A leucine on a loop of the target lies where both helices of a small designed protein meet its surface, with aromatic and acidic residues nearby. The target is a Knr4/Smi1-like domain-containing protein from Hahella, possibly a single domain of it, and the designed protein is a 76-residue minibinder.

Target sequence: MSKPADFIQKWREQGHPFHPPATVDAVKHTFSHCGLHATQDILEFYLACDGMSDFGAGLIRFWPLAEIAARAPDRSKYGVLFADYLLESELYRLKPKDEYTTLVYRDYFGGSEPQLVSQSLGEFLQRVDTENL

Starting binder: MSEEELERKKAELNRENAELRAEYFKARRENRRRKKRGLPSLSEEEVDEQFREPFRRNIAAYYAVEEALEKIEAAQ

Here is the predicted structure of the unmutated complex.
């Protein structure tokens, strides 16, 4: 299974507008501030990039840590918002499962409860890469 | 609504989405072209703001139809 950093490298080579990597301390601080554990797959993602300045593959924009922190006050039991689809028409949340892996939920605020869409960040990124969301 | 009517509505919403996406990308391309030429242009956020509500409404309607279809399937 491809690791988060592999997808980021691929998408950078395709010209998508990723920011430079974050630091371990910034990732841990941001997620701790949100009351969450920075799992291994979350670290691997943000150590490859600090999100994007505009959307990329699948019309998904991954948020910089600063934006995650700014949008975190809702304290949802489904985790912290970290990405959006099509100008925030759909939102995605990271909910750490254990030390290594985060779950990914889809949330659009006006409807049903957030829906589990991936059992890991790597699985989610694979679905974004193949446009299978 | 009947299952057939809901499926037709879902197809209509998909077509609307495709049209909205085409309009959105066209608006972004034209604005970037104007900026490159030194003509009056909008910020990217100003262009995006024109499309936030239309996209939100379209996506919300789509999931409402999906929910209705799920209830019909569960009742069968």
């Amino acid at each position: 299974m491809s690791k988060p950093a592999d997808f980021i490298q691929k998408w950078r080579e395709q010209g998508h507008p990723f920011h430079p990597p974050a630091t371990v301390d910034a990732v841990k601080h941001t997620f701790s501030h949100c009351g969450l554990h920075a799992t291994q797959d979350i670290l691997e993602f943000y150590l490859a990039c600090d999100g994007m300045s505009d959307f990329g593959a699948g019309l998904i924009r991954f948020w910089p840590l600063a934006e995650i922190a700014a949008r975190a006050p809702d304290r949802s039991k489904y985790g912290v918002l970290f990405a959006d689809y099509l100008l925030e028409s759909e939102l995605y949340r990271l909910k750490p499962k254990d030390e290594y892996t985060t779950l990914v939920y889809r949330d659009y605020f006006g409807g049903s409860e957030p829906q589990l869409v991936s059992q890991s960040l790597g699985e989610f990124l694979q679905r974004v890469d193949t446009e299978n969301l | 609504m009947s299952e057939e009517e809901l499926e037709r509505k879902k197809a209509e919403l998909n077509r609307e989405n495709a049209e909205l996406r085409a309009e959105y990308f066209k608006a972004r391309r034209e604005n970037r072209r104007r900026k490159k030429r030194g003509l009056p242009s909008l910020s990217e956020e100003e262009v995006d703001e024109q499309f936030r509500e239309p996209f939100r409404r379209n996506i919300a309607a789509y999931y409402a139809v999906e929910e209705a279809l799920e209830k019909i399937e569960a009742a069968q």

Every structure and binding outcome here comes from computation, and none from experiment. That leucine is the target's L87. Each step makes one or more swaps in the parent sequence, the best binder so far. Both chains start with an F55, so watch which is meant.

## Step 1: R21M/F55E

Binder R21 rests on target L59 and hydrogen-bonds to Y85, while binder F55 covers target L86 and L87. Set against the parent sequence, the variant is predicted to be a far weaker binder. No reliable pose emerges. A carboxylate facing two leucines is a plausible cause, though R21M may contribute.

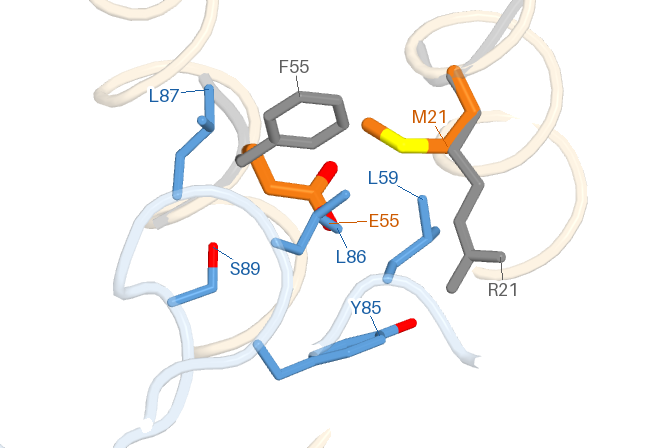
R21M/F55E overlaid on the parent's pose near target L59, Y85, L86 and L87, with old side chains gray, new ones orange and target residues blue. Here and below, any dashes link polar atoms that lie close in one sampled model; a bond that most other predictions lack is treated as absent in the text.

## Step 2: Y24F

Y24, on the binder's first helix, lies against target F55 and L87. The variant shows poorer predicted binding. The binder docks differently, with F24 on target L59 and L86. Only a hydroxyl is gone, so it may help set the pose, although no hydrogen bond explains how.

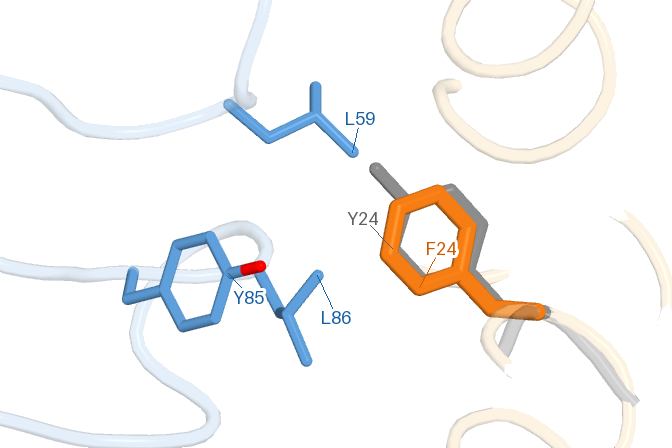
Y24F with target L59, Y85 and L86, the old binder overlaid on the new pose.

## Step 3: F51V

F51, on the binder's second helix, only grazes target L87. What F51V does is reduce predicted binding. The pose shifts, leaving V51 brushing target L59. Such faint contacts explain little; the ring may instead support the binder's own shape.

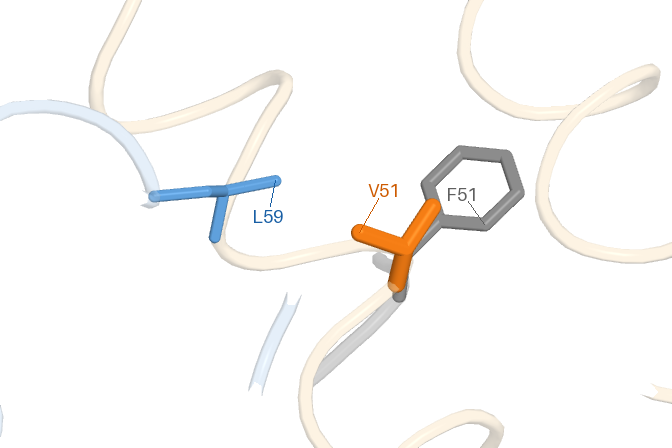
F51V with target L59, the old binder overlaid on the new pose.

## Step 4: I59R/E67D

Binder I59 sits on target S89 and E90, and binder E67 just reaches target S112. Compared with the parent sequence, this variant is a stronger binder in the model. R59 keeps the packing and adds a salt bridge to E90, while D67 hydrogen-bonds to target Y108 and S112. Binder R21 also picks up target L86. Arginine plausibly suits this spot because its long stem packs while its tip pairs with the acid, but either swap could supply the gain. Both carry forward.

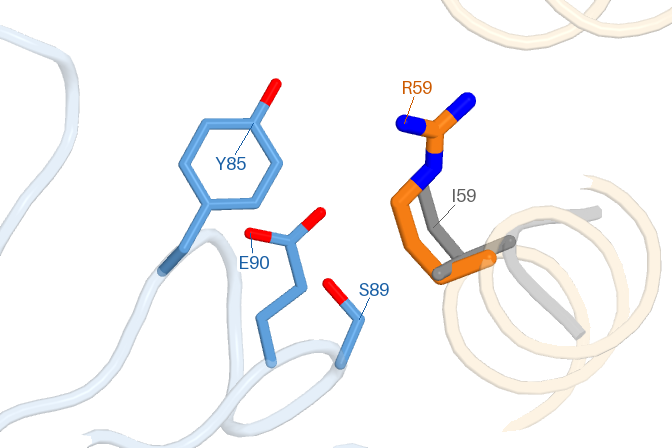
I59R with target Y85, S89 and E90.

## Step 5: Y24L/D48E

Binder Y24 touches target F55 and L87, and binder D48 also leans on L87. The variant shows much poorer computed binding and has no dependable pose. Losing the ring or lengthening the acid could each disturb the fit around L87.

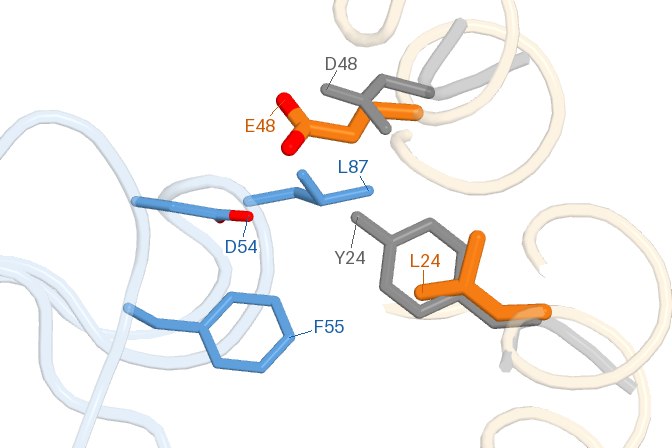
Y24L/D48E overlaid on the parent's pose near target D54, F55 and L87.

## Step 6: Y24R/Y63F

Binder Y24 again starts on target F55 and L87. Binder Y63 hydrogen-bonds to target E90 and R106 and packs against both, as well as Y108. The pair sharply reduces predicted binding, and the model cannot place the binder with confidence. One swap brings charge to a hydrophobic patch and the other removes a hydrogen-bonding hydroxyl, so both are suspects.

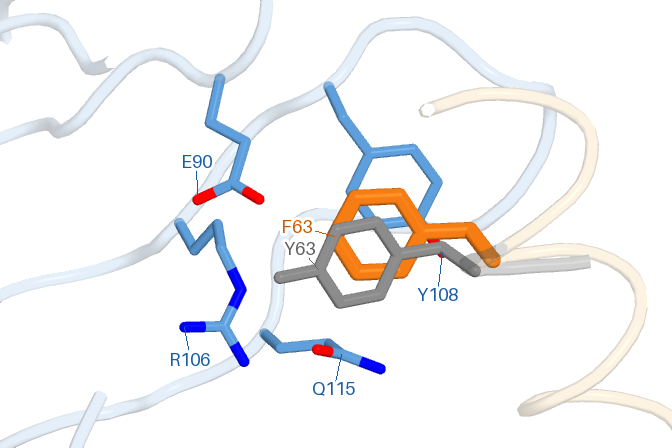
Y63F overlaid on the parent's pose near target E90, R106 and Y108.

## Step 7: R28K/Y63H

Binder R28 forms a salt bridge with target D54 and lies on target F55; binder Y63 engages target E90, R106 and Y108. The variant is predicted to bind about as well as the parent sequence, which stays. K28 makes no lasting contact, and H63 only packs on Y108. Binder R32 loses target D54 and binder D67 its bond to Y108, while binder N17 gains a hydrogen bond to target Y85. These changes do not readily explain the tie.

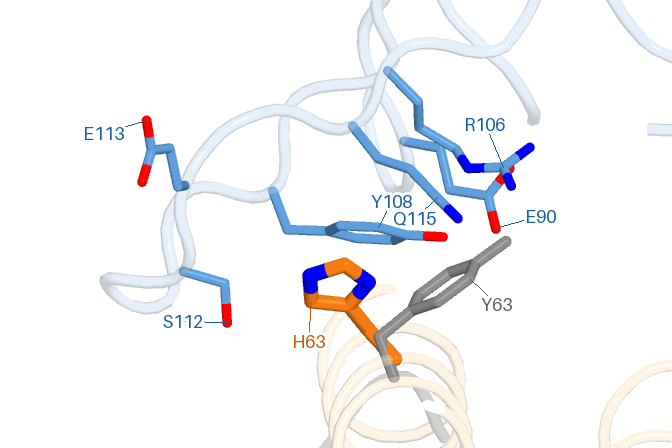
Y63H with target E90, R106 and Y108.

## Step 8: F55L

Binder F55 covers target L86 and L87. The variant shows better predicted binding. L55 holds both leucines, binder Y24 and F25 now reach L86 too, and binder N17 bonds to target Y85. A smaller hydrophobic side chain may let the first helix settle closer. That apparently outweighs binder R28 leaving target F55 and binder D67 losing its hydrogen bonds. F55L joins the parent sequence.

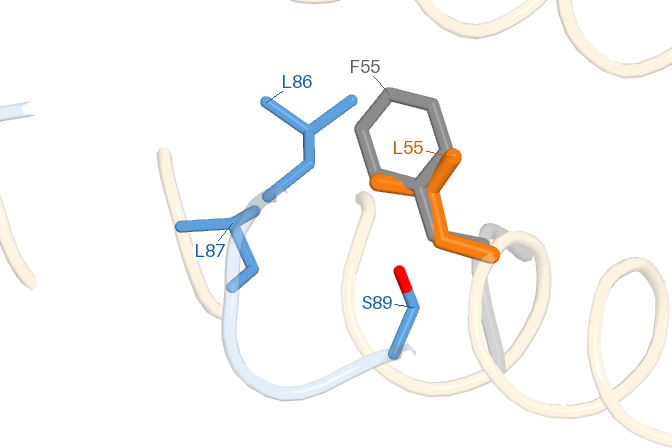
F55L with target L86, L87 and S89.

## Step 9: D48V

Binder D48 rests against target L87. This swap cuts predicted binding severely. The binder adopts another pose, with V48 on target F55 and L59. A hydrophobic residue looks natural beside a leucine, but here it may favor a competing arrangement, and valine's branching also suits helices poorly.

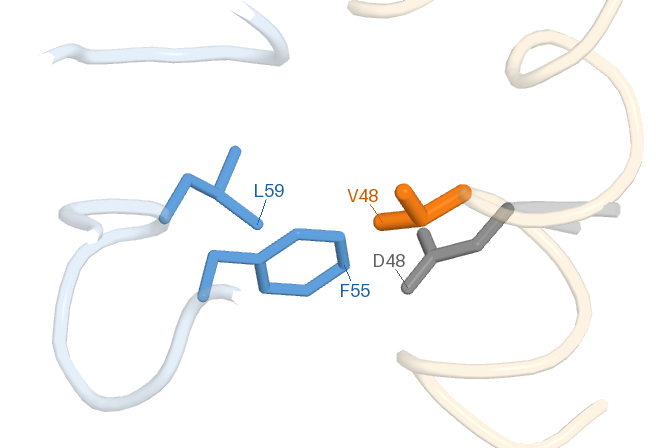
D48V with target F55 and L59, the old binder overlaid on the new pose.

## Step 10: R52Y/L55E

Binder R52 contacts target L87, and binder L55 contacts L86 and L87. Next to the parent sequence, the variant is a far weaker binder by computation, with no trustworthy pose. As in step 1, glutamate at binder position 55 probably fits the leucines badly, but again it is not tested alone.

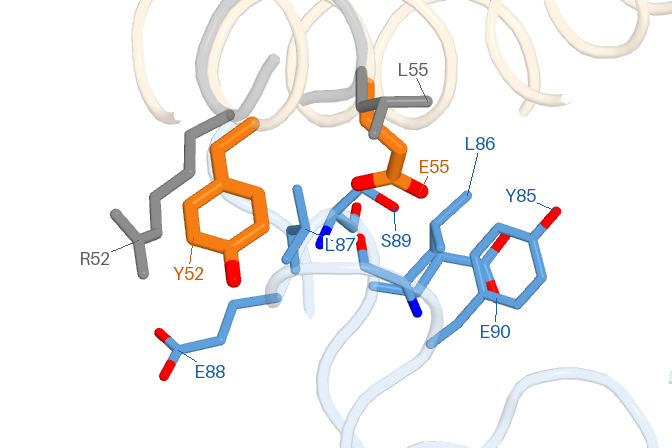
R52Y/L55E overlaid on the parent's pose near target L86, L87 and E88.

## Step 11: Y24H/R32K

Binder Y24 now spans target F55, L86 and L87, while binder R32 is only marginally in touch with target D54. The variant shows much poorer modelled binding and no settled pose. Given how little R32 touches, the smaller, more polar ring at 24 is the likelier cause, though that is unproven.

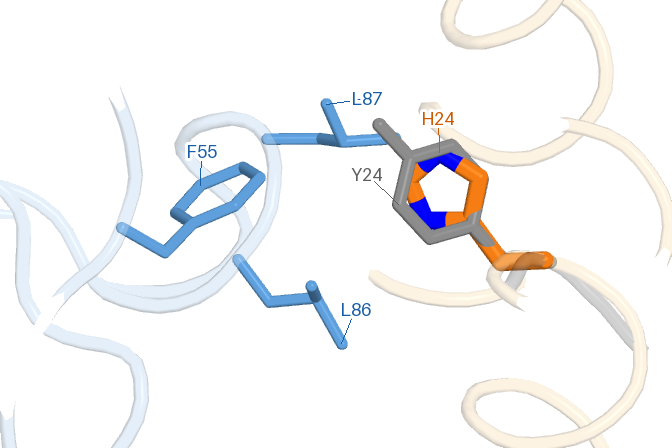
Y24H overlaid on the parent's pose near target F55, L86 and L87.

## Step 12: D48P/L55I

Binder D48 and L55 both meet target L87, and L55 also meets L86. Together the swaps greatly reduce predicted binding, leaving the pose uncertain. Proline lacks the backbone NH that a helix uses for hydrogen bonding and may distort the second helix, so we cannot judge isoleucine separately.

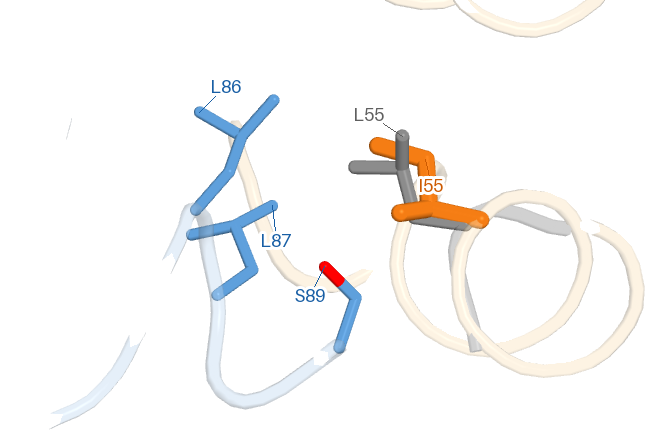
L55I overlaid on the parent's pose near target L86, L87 and S89.

## Step 13: N17S/Y63F

Binder N17 hydrogen-bonds to target Y85. Binder Y63 bonds to target E90 and packs there and on R106 and Y108. Against the parent sequence, the variant is expected to be a far weaker binder. S17 has no steady partner, and F63 touches only target Y108 and S112. Elsewhere, binder F25 leaves target L86, binder R59 leaves Y85, and binder E44 approaches the like-charged target D54. Losing a hydrogen bond at each of two distant positions may loosen the whole interface.

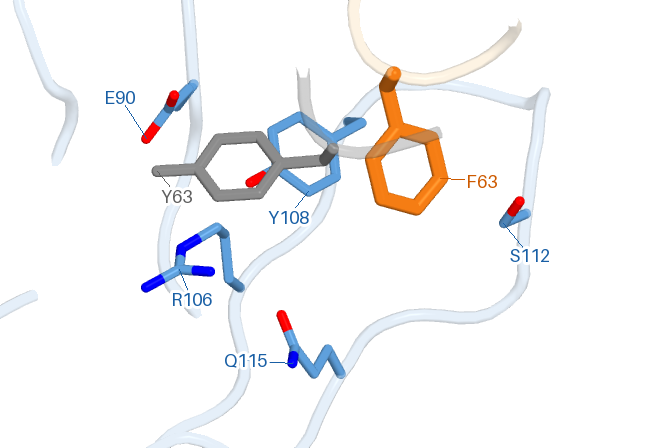
Y63F with target E90, R106, Y108 and S112.

## Step 14: F25M/Y63H

Binder F25 lies on target L59 and L86, and binder Y63 on target E90, R106 and Y108, with a hydrogen bond to E90. The variant shows better computed binding. M25 moves onto target F55, which binder R28 also regains. H63 keeps the tyrosine's packing and bonds to both E90 and Y108. A compact polar ring seems to suit this site, but it made no such bonds in step 7, so context matters and flexible methionine may share the credit. Both swaps are kept.

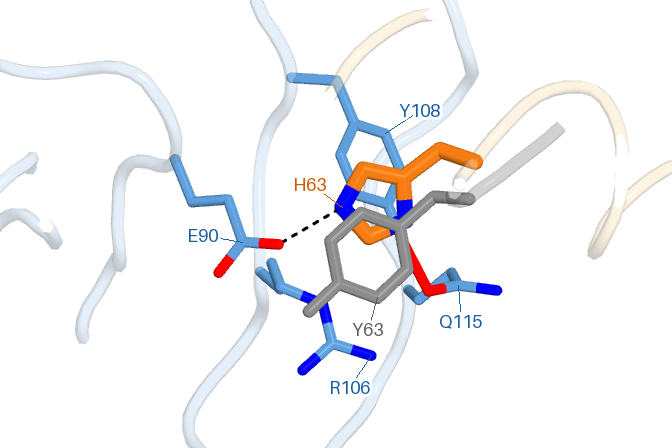
Y63H with target E90, R106 and Y108.

## Step 15: R21F/R59K

Binder R21 packs on target L59 and L86. Binder R59 lies along target Y85, S89 and E90, forming a salt bridge with the last. The pair leaves predicted binding essentially as it was, and the parent sequence stays. K59 reproduces the arginine's contacts, and F21 adds target F55 to its two leucines. Binder Y24 loses that same F55 and binder R32 its bridge to target D54, so gains and losses may cancel.

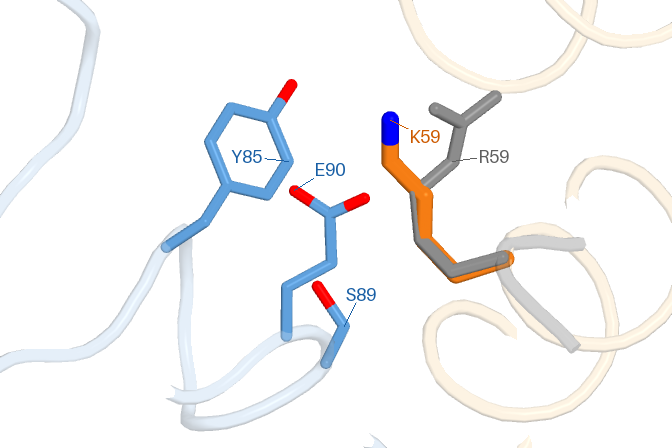
R59K with target Y85, S89 and E90.

## Step 16: L55N

Binder L55 sits on target L86 and L87. Measured against the parent sequence in the model, the variant is a weaker binder. N55 retains L86 but loses L87. Asparagine is close to leucine in shape, so this single swap suggests that the position needs nonpolar surface.

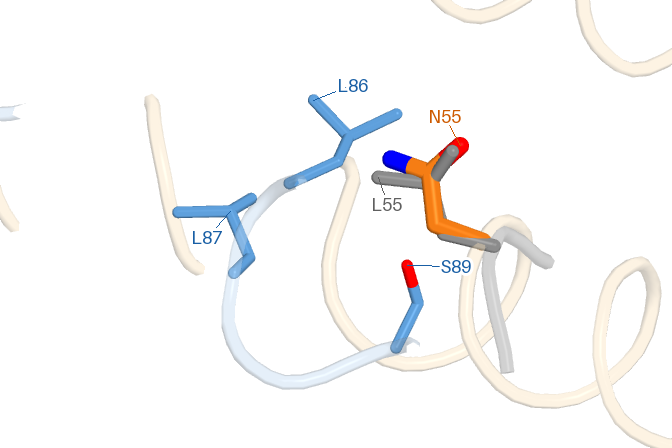
L55N with target L86, L87 and S89.

## Step 17: R21I/R52F

Binder R21 contacts target L59 and L86, whereas binder R52 now only skims target L87. The variant shows far poorer predicted binding, without a convincing pose. The old contacts offer no clear reason. Step 15 tolerates a hydrophobic residue at 21, so isoleucine's shape or the change at 52 may be responsible.

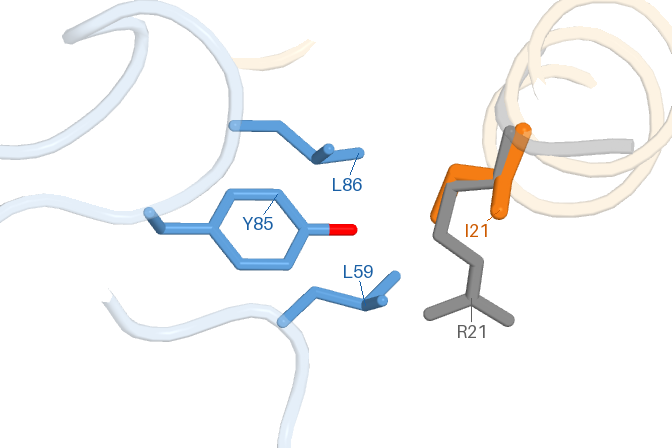
R21I overlaid on the parent's pose near target L59, Y85 and L86.

## Step 18: L55M/R59D

Binder L55 covers target L86 and L87, and binder R59 pairs with target E90 while resting on Y85 and S89. The effect is to reduce predicted binding. M55 keeps both leucines and adds target L59, and binder Y24 trades L86 for L59. D59 still touches S89 and E90, but now sets acid beside acid. Repulsion is the likelier explanation, although methionine is not tested alone.

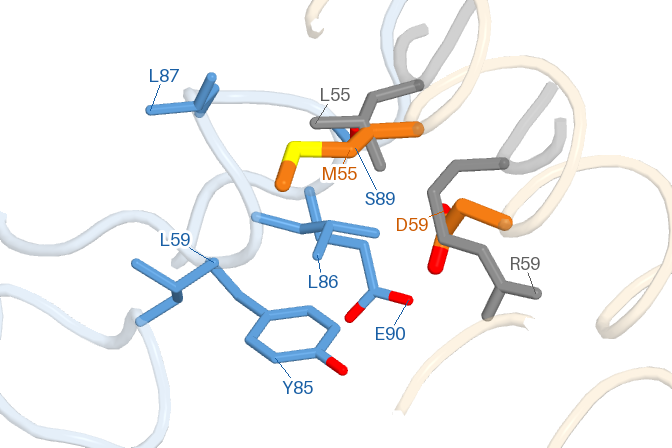
L55M/R59D with target L59, L86, L87, S89 and E90.

## Step 19: N17R/R32M

Binder N17 hydrogen-bonds to target Y85, and binder R32 forms a salt bridge with target D54. Relative to the parent sequence, the variant is predicted to be a much weaker binder. No firm pose is found. Methionine cannot make the salt bridge, and arginine may be too long to replace asparagine, but their effects cannot be separated.

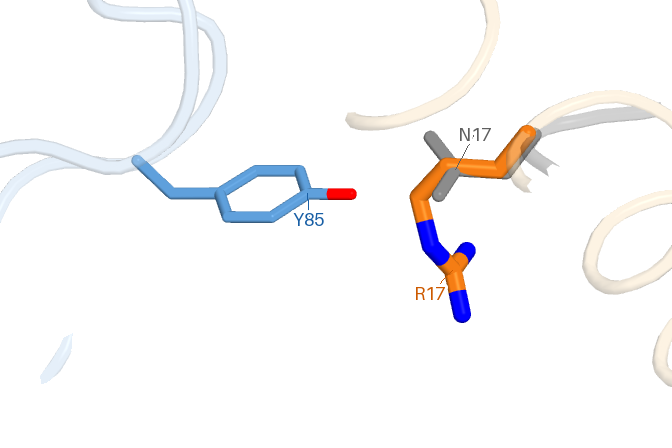
N17R overlaid on the parent's pose near target Y85.

## The resulting design

The best design is the one from step 14, carrying F25M/F55L/I59R/Y63H/E67D. It is predicted to bind far better than the starting sequence, and its interface is modelled with confidence.

Final binder: MSEEELERKKAELNRENAELRAEYMKARRENRRRKKRGLPSLSEEEVDEQFREPLRRNRAAYHAVEDALEKIEAAQ

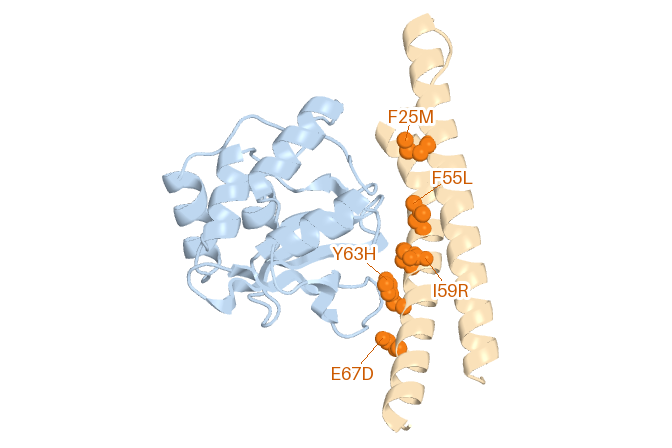
The whole final complex, with the target pale blue, the binder pale orange and the side chains changed from the start as orange spheres.

## What this target wants

The predictions favor a closely fitted cover for the target's hydrophobic patch of F55, L59, L86 and L87. On the binder, that means leucine at 55, tyrosine at 24 and aspartate at 48, each supported by a single-swap comparison, along with the phenylalanine at 51. Methionine at 25 and a long or aromatic side chain at 21 complete the cover.

Around the patch, the predictions favor polar partners. Target E90 is best met by arginine or lysine at binder 59 and a hydrogen-bonding ring, histidine or tyrosine, at 63. Binder N17 bonds to target Y85, and binder R28 and R32 pair with target D54, although variants lacking these salt bridges can hold level. In the final model, binder R56 also rests on target S89 and F109, and binder D67 and E70 bond to target S112 and Q115.

The computed results argue against polar residues at binder 55, valine at 48 or 51, and replacing Y24 even with phenylalanine. Less certainly, since they appear only in paired swaps, they also discourage an acid at 59, phenylalanine at 63 and proline within the second helix.